Editing a nanobody against FlgA

The starting design was a 114-residue nanobody set against FlgA, a flagellar basal body P-ring formation protein from Rhodobacterales. All structures here were computed, and every gain, loss or tie is an estimate rather than a measurement.

Target sequence: MQRLVLLCLAAFLAAPPARAGTVVPARPIRGQSILTAGDLTLSDADTPGALSSIEEAVGKEAKVTLYTGRPILVNQIGEPALVERNQLVRMTYADGRLSITAEGRALDRAGVGEEVRVMNLTSRQVVTGQVTPRGGVMVAR

Starting nanobody: QVQLVESGGGLVQVGGSLRLSCVVSGSISSNNFLGWYRQAPGKRREMVADIDSGGSTEYAGSVKGRFTISRDNAKKTSYLQMNNVKPEDTGVYYCRLVQYRAYWGQGTQVTVSS

The predicted pose of the binder on its target:
Amino acid sequence: MQRLVLLCLAAFLAAPPARAGTVVPARPIRGQSILTAGDLTLSDADTPGALSSIEEAVGKEAKVTLYTGRPILVNQIGEPALVERNQLVRMTYADGRLSITAEGRALDRAGVGEEVRVMNLTSRQVVTGQVTPRGGVMVAR
Amino acid sequence: QVQLVESGGGLVQVGGSLRLSCVVSGSISSNNFLGWYRQAPGKRREMVADIDSGGSTEYAGSVKGRFTISRDNAKKTSYLQMNNVKPEDTGVYYCRLVQYRAYWGQGTQVTVSS
């Protein structure tokens, strides 16, 4: 009991402090690039809406060009694109009982689980759906 | 509202087996994907396997033939059976649900010892 309490206290004291840092690029990062640990460093700044963990940023895609030393905002990164603008995609409309597929053209660049606008090539209507892990788009009715 | 909880991680010997489970609490749509991803420190998170609501599976080439993904829709659970594990399988394994958006679990550590 006391040794467990001491270990919990020691772990609390020994745990890396929640350092209030802001993730910034160590060098310019082009839009559409995948972030690596070597691209990033911590700054002492405390910027609202900025990333605070390099681990959270690694493997994400820069949605815009990121500049050395400037705080990286959460909305400036996202899932790596799986669907490109103008890409032909399979659209799936499902309501639990029926599943209808159609061909569409993506109007946005988007990663898995992100929203994407798609033009249905038959109806010419633009709808919004979610990018699937397989590179298609799920459309809610 | 939707939460994913992984379990079954731990230490496993090279060539051994381990089974991961992911339980989904909250609503699951009829059209969805359950998946497993993994991340080594300093590396990007990579897909391991996924399974759609109809049971169709896909695997990363590095695990094909060794890992099997399955799901139990009644239990809202995804499983990853890991056989013949290798040192390069070491990492944090994350469950993922994609439906109206992507949801992630908090991860379970798998360490392959020689």

Numbering runs sequentially along each chain, without an antibody scheme. In the binder's first loop, CDR1, Ser30 and Asn31 met the target's Gly96, Ala94 and Met138, while Phe33 lay against target Thr132, Pro133, Arg134 and Met138. In CDR2, Asp50, Ser56 and Glu58 gathered around target Arg134. In CDR3, Arg96, Val98 and Tyr100 reached target Glu79, Val112, Pro133 and Gln130. Each round edited the binder and was compared with the baseline, the best design up to that point.

Round one put proline in place of Val98 in CDR3, and predicted affinity was far lower. Valine had rested against target Val112 and Pro133, whereas the variant could not be placed with confidence. Proline restricts the backbone and lacks an amide hydrogen, so it may have distorted the loop.

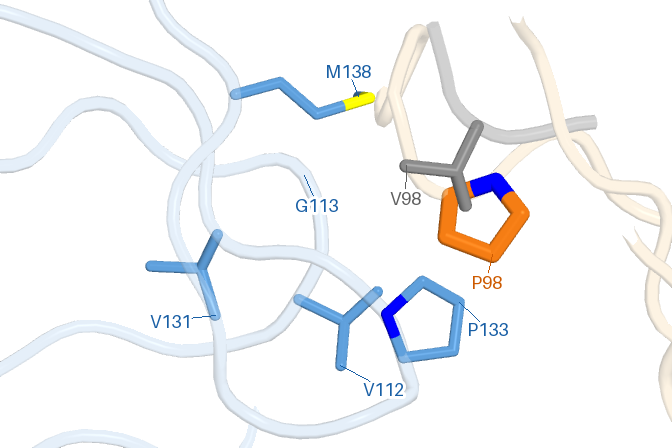
Proline in place of Val98, overlaid on the earlier pose near target Val112, Pro133 and Met138, with the old side chain gray, the new one orange and target residues blue. Only one of the repeated predictions is pictured each time, with dashes for its possible hydrogen bonds; the text follows the consensus of the predictions, so the two can differ.

Round two tried valine in place of Asp50 in CDR2, leaving the design much less likely to bind, by the model. Aspartate had formed a salt bridge with target Arg134, and no reliable pose emerged without it. Valine offers nothing to a positive charge, which probably contributed.

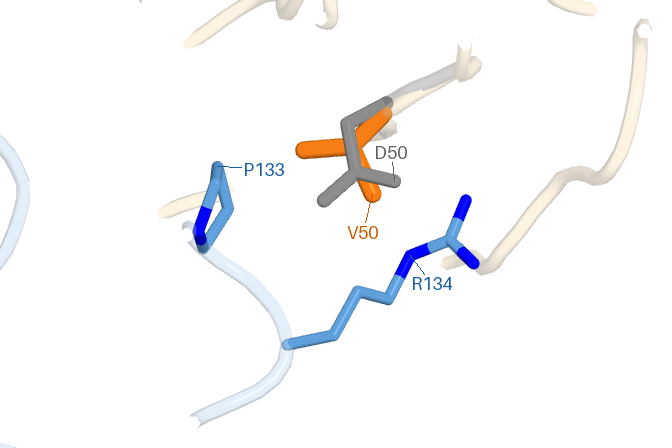
Valine in place of Asp50, overlaid on the earlier pose beside target Pro133 and Arg134.

In round three, lysine in place of Ala102 in CDR3 sent predicted affinity far lower. Alanine had only brushed target Val112 and Gly113, and the variant's placement was uncertain. A long, charged side chain may have had too little room there.

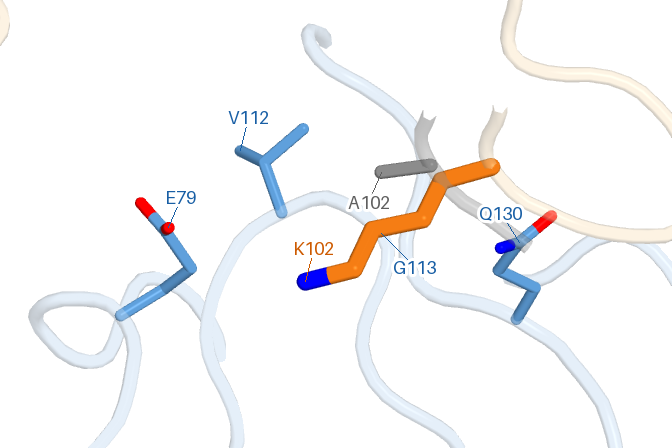
Lysine in place of Ala102, with target Glu79, Val112, Gly113 and Gln130.

Round four put leucine in place of Arg96 in CDR3, and predicted affinity was higher. Arginine had made a salt bridge with target Glu79 and leaned on Val112. Leucine only grazed target Val112 and Pro133, while the binder's Asp50 gained contact with that proline. Perhaps this nonpolar patch suited an uncharged neighbour, since a salt bridge does not always repay the cost of taking charges out of water. Leu96 entered the baseline.

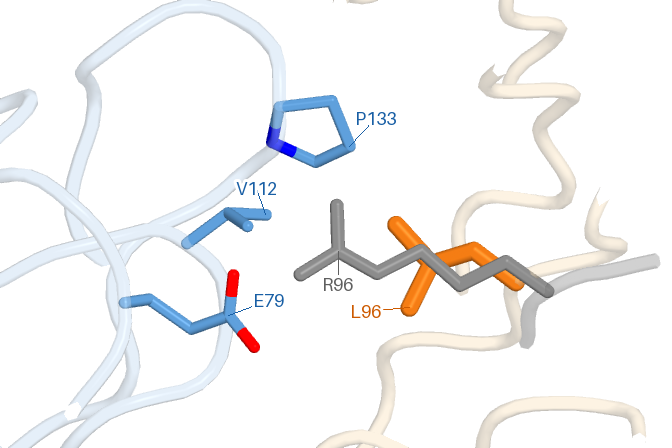
Leucine in place of Arg96, with target Glu79, Val112 and Pro133.

With tryptophan in place of Phe33 in CDR1, round five gave a design less likely to bind, by the model. The larger ring kept target Thr132, Pro133 and Met138 but lost Arg134, suggesting a poorer fit. A new hydrogen bond from binder Trp104 to target Glu79 did not make up the difference.

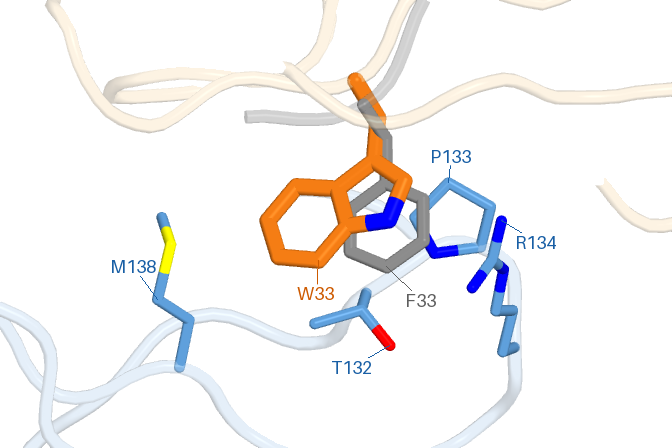
Tryptophan in place of Phe33, with target Thr132, Pro133, Arg134 and Met138.

Round six combined glutamate in place of Asp50 with arginine in place of Glu58, both in CDR2, and predicted affinity was much lower. Both original residues had touched target Arg134, Asp50 through a salt bridge, and the variant had no dependable pose. The longer acid may have misplaced its charge, or the new arginine may have repelled the target's. The pair could not separate these explanations.

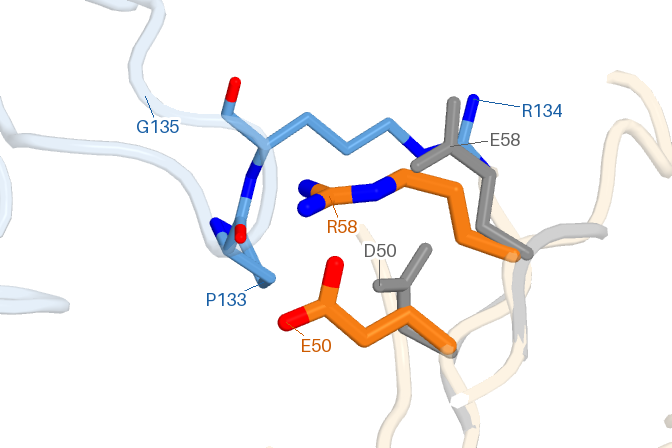
Glutamate in place of Asp50 and arginine in place of Glu58, overlaid on the earlier pose near target Pro133, Arg134 and Gly135.

Round seven brought tryptophan in place of Glu58 and serine in place of Ala102, and the model rated the design more likely to bind. Tryptophan lay against target Arg134, as glutamate had. Serine kept alanine's contact with target Gly113 and added hydrogen bonds to its backbone and to Gln130, as a small side chain with a hydroxyl can. Binder Tyr100 lost its bond to target Gln130, but in CDR1, Ser29 reached target Ala94 and Asn31 bonded to the backbone of target Tyr93 and Ala94. Neither edit could be credited alone, and both were carried forward.

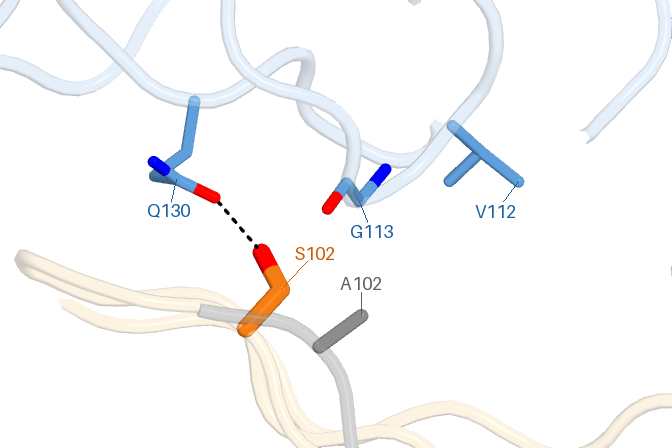
Serine in place of Ala102, with target Val112, Gly113 and Gln130.

Predicted affinity dropped sharply in round eight, with tyrosine in place of Ser102. Serine had bonded to target Gly113 and Gln130, whereas the variant found no convincing position. Tyrosine also has a hydroxyl, but at the end of a large ring. As with lysine, crowding seemed a likely cause.

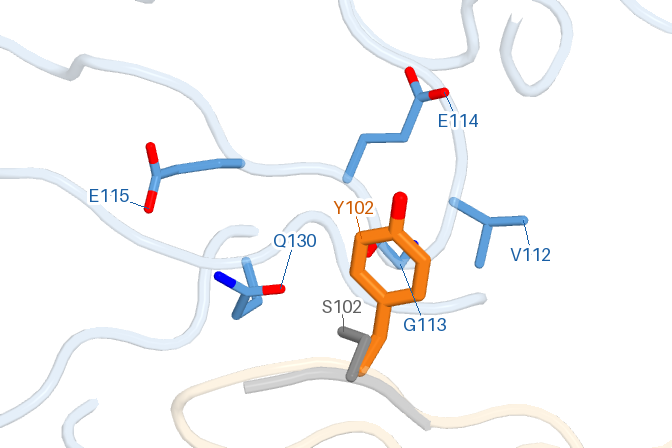
Tyrosine in place of Ser102, overlaid on the earlier pose near target Val112, Gly113 and Gln130.

Round nine put aspartate in place of Ser30 and tyrosine in place of Phe33, and predicted affinity was lower. Tyrosine kept all four of phenylalanine's partners. Serine had bonded to the backbone of target Ala94 and Gly96, but aspartate merely skimmed Gly96. Binder Ser29 also lost its contact and Asn31 its backbone bonds. This pointed toward position 30, without clearing the tyrosine.

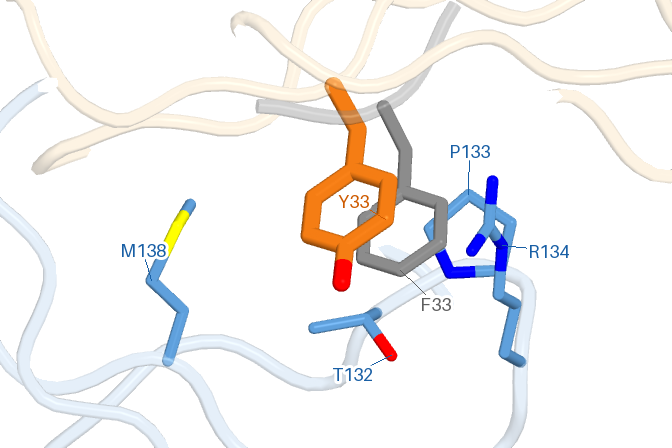
Tyrosine in place of Phe33, with target Thr132, Pro133, Arg134 and Met138.

Round ten, with alanine in place of Thr57 in CDR2, left predicted affinity about the same. Either residue made only faint contact with target Arg134, so the side chain appeared to matter little, although a salt bridge from binder Arg45 to target Glu79 disappeared. The baseline kept threonine.

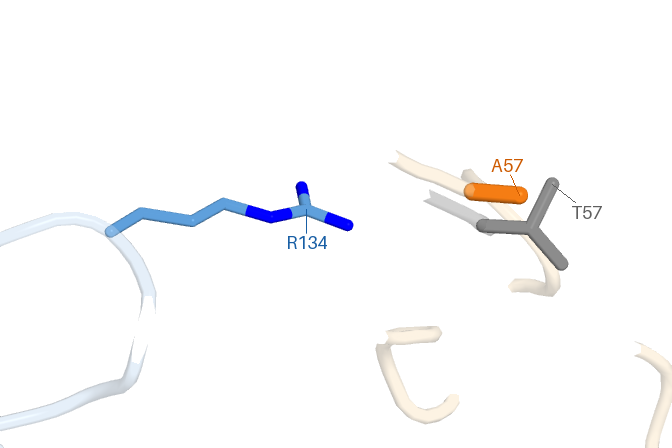
Alanine in place of Thr57, beside target Arg134.

Round eleven paired arginine in place of Tyr100 with valine in place of Ser102, and the design was far less likely to bind, by the model. Tyrosine had touched the target only lightly, while arginine met target Ala140 and bonded to Gln130 through its own backbone. Valine still touched target Gly113 but made none of serine's hydrogen bonds, and CDR1 again lost contacts around target Ala94. The missing hydroxyl and extra bulk at 102 were plausible causes, though arginine may have shared the blame.

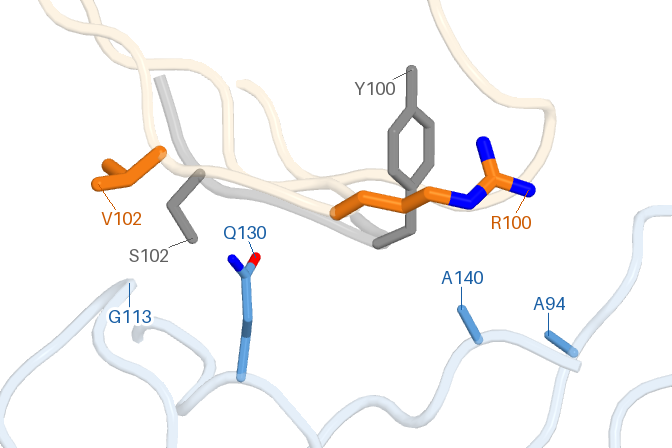
Valine in place of Ser102 and arginine in place of Tyr100, with target Ala94, Gly113, Gln130 and Ala140.

In round twelve, isoleucine in place of Asn31 and threonine in place of Arg101 made predicted affinity far lower. Asparagine had bonded to the backbone of target Tyr93 and Ala94 and rested on Met138, whereas Arg101 had scarcely reached target Gln130. The variant's pose was unreliable. Isoleucine's side chain cannot hydrogen-bond, which made it the likelier culprit, though an unproven one.

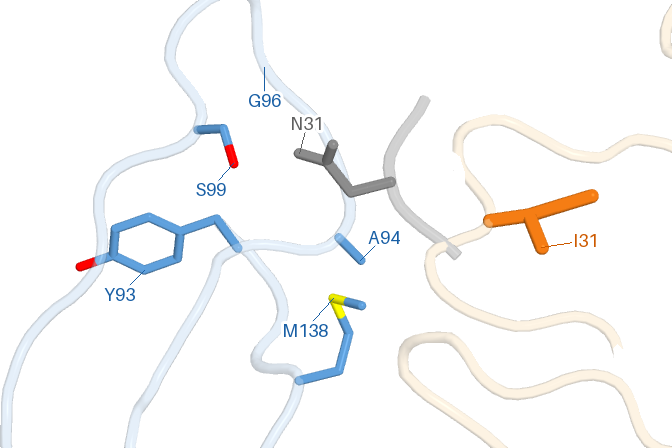
Isoleucine in place of Asn31, overlaid on the earlier pose near target Tyr93, Ala94 and Met138.

Round thirteen tested leucine in place of Asn31 alone, and the model found binding much less likely. Leucine held no consistent contact with the target. New contacts appeared elsewhere, including binder Asn32 on target Met138, but binder Ser29 and Trp104 lost theirs. Since leucine is close to asparagine in size, the missing polar group probably mattered most.

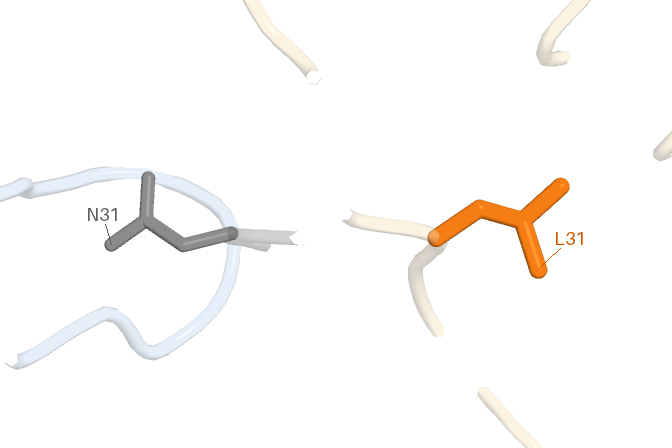
Leucine in place of Asn31, with the old binder overlaid on the new pose and no target residue near enough to draw.

Round fourteen put histidine in place of Asn31 and leucine in place of Arg101, and predicted affinity was essentially unchanged. Histidine gave up asparagine's bonds but made one to the backbone of target Gly96, and lay against target Ala94, Arg97, Ser99 and Met138. Leucine, like arginine, hardly touched target Gln130. Position 31 thus seemed to accept another side chain able to bond to backbone. Neither edit was kept.

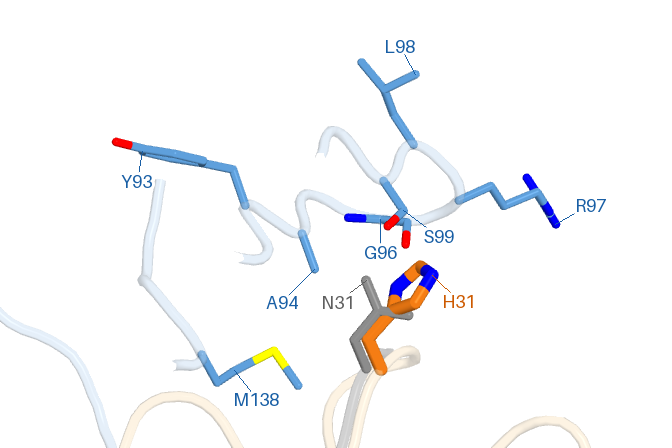
Histidine in place of Asn31, with target residues including Ala94, Gly96, Arg97 and Met138.

Round fifteen used aspartate in place of Ser30 and histidine in place of Tyr100, giving lower predicted affinity. Histidine retained only a light touch on target Gln130. Aspartate sat against target Gly96 without serine's hydrogen bonds, and the neighbouring CDR1 contacts were lost as in round nine. Aspartate cannot normally donate a hydrogen bond to a backbone carbonyl, which might explain the repeat, but it was never tested alone.

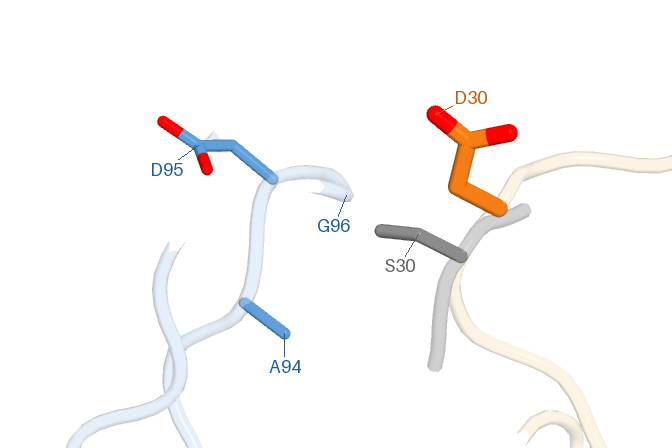
Aspartate in place of Ser30, with target Ala94, Asp95 and Gly96.

Alanine in place of Gln99 in CDR3 made the design more likely to bind in round sixteen, by the model. Glutamine had only grazed target Ala94, Gln130 and Met138, and alanine still grazed the last two. The gains lay nearby: binder Tyr100 settled on target Ala94 and bonded to Asp95, and binder Asn31 reached target Leu98, although Ser30 lost its bond to target Gly96. Trimming an underused side chain may have let its neighbours fit better. Ala99 joined the baseline.

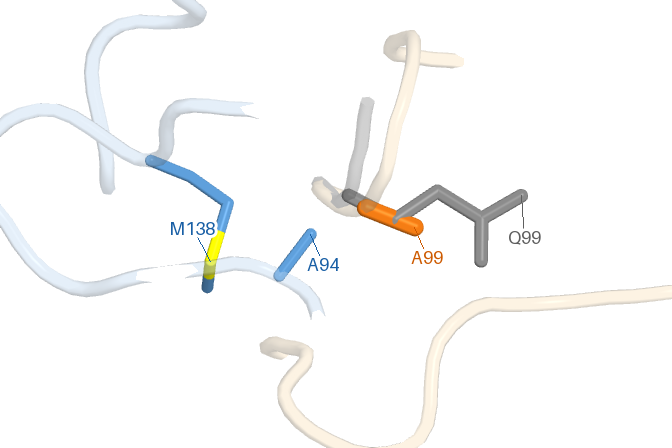
Alanine in place of Gln99, with target Ala94 and Met138.

Round seventeen put tryptophan in place of Ile51 in CDR2, and predicted affinity was far lower. Isoleucine had only just reached target Arg134, and tryptophan made no lasting contact. Binder Met47 gained target Pro133, while Ser29 and Ser30 lost their hold on target Ala94. The local contacts did not explain so large a loss. This position usually faces the nanobody's core, so the ring may have disturbed the fold.

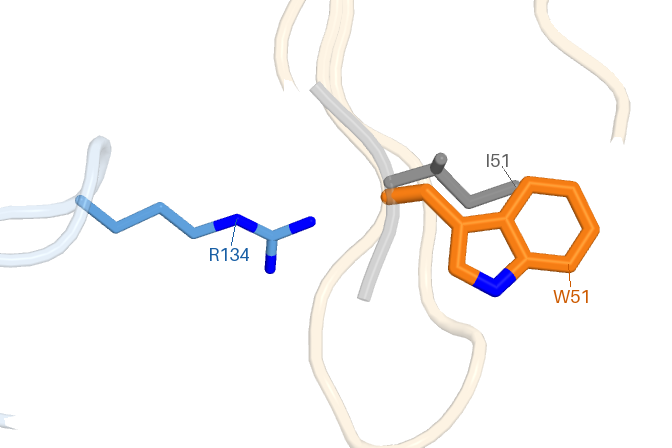
Tryptophan in place of Ile51, beside target Arg134.

The best design came from round sixteen and carried Trp58, Leu96, Ala99 and Ser102. Its interface was modelled with confidence, and its predicted affinity was far higher than that of the starting design.

Final nanobody: QVQLVESGGGLVQVGGSLRLSCVVSGSISSNNFLGWYRQAPGKRREMVADIDSGGSTWYAGSVKGRFTISRDNAKKTSYLQMNNVKPEDTGVYYCLLVAYRSYWGQGTQVTVSS

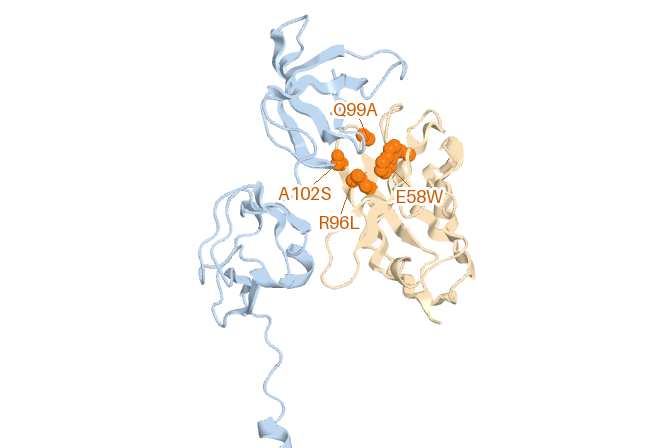
The final complex, with the target pale blue, the binder pale orange and side chains that differ from the start as orange spheres.

Taken together, the predictions favored a binder that held three parts of FlgA. Around target Arg134, they favored aspartate at binder position 50, supported by Asp52 and Ser56, with phenylalanine at 33 lying across target Thr132 to Arg134 and Met138. Along target Tyr93 to Gly96, they favored hydrogen-bonding side chains: serine at 30, asparagine or perhaps histidine at 31, and tyrosine at 100. At target Gly113 and Gln130, they favored a small residue at 102, with serine able to bond to both. Between these sites, CDR3 did best with modest nonpolar residues: leucine at 96, valine at 98 and alanine at 99.

The predictions weighed against proline at 98, valine at 50, tryptophan at 33 or 51, aliphatic side chains at 31 and bulky ones at 102. With less certainty, because these edits came only in pairs, they also disfavored aspartate at 30 and a positive charge at 58, next to the target's Arg134.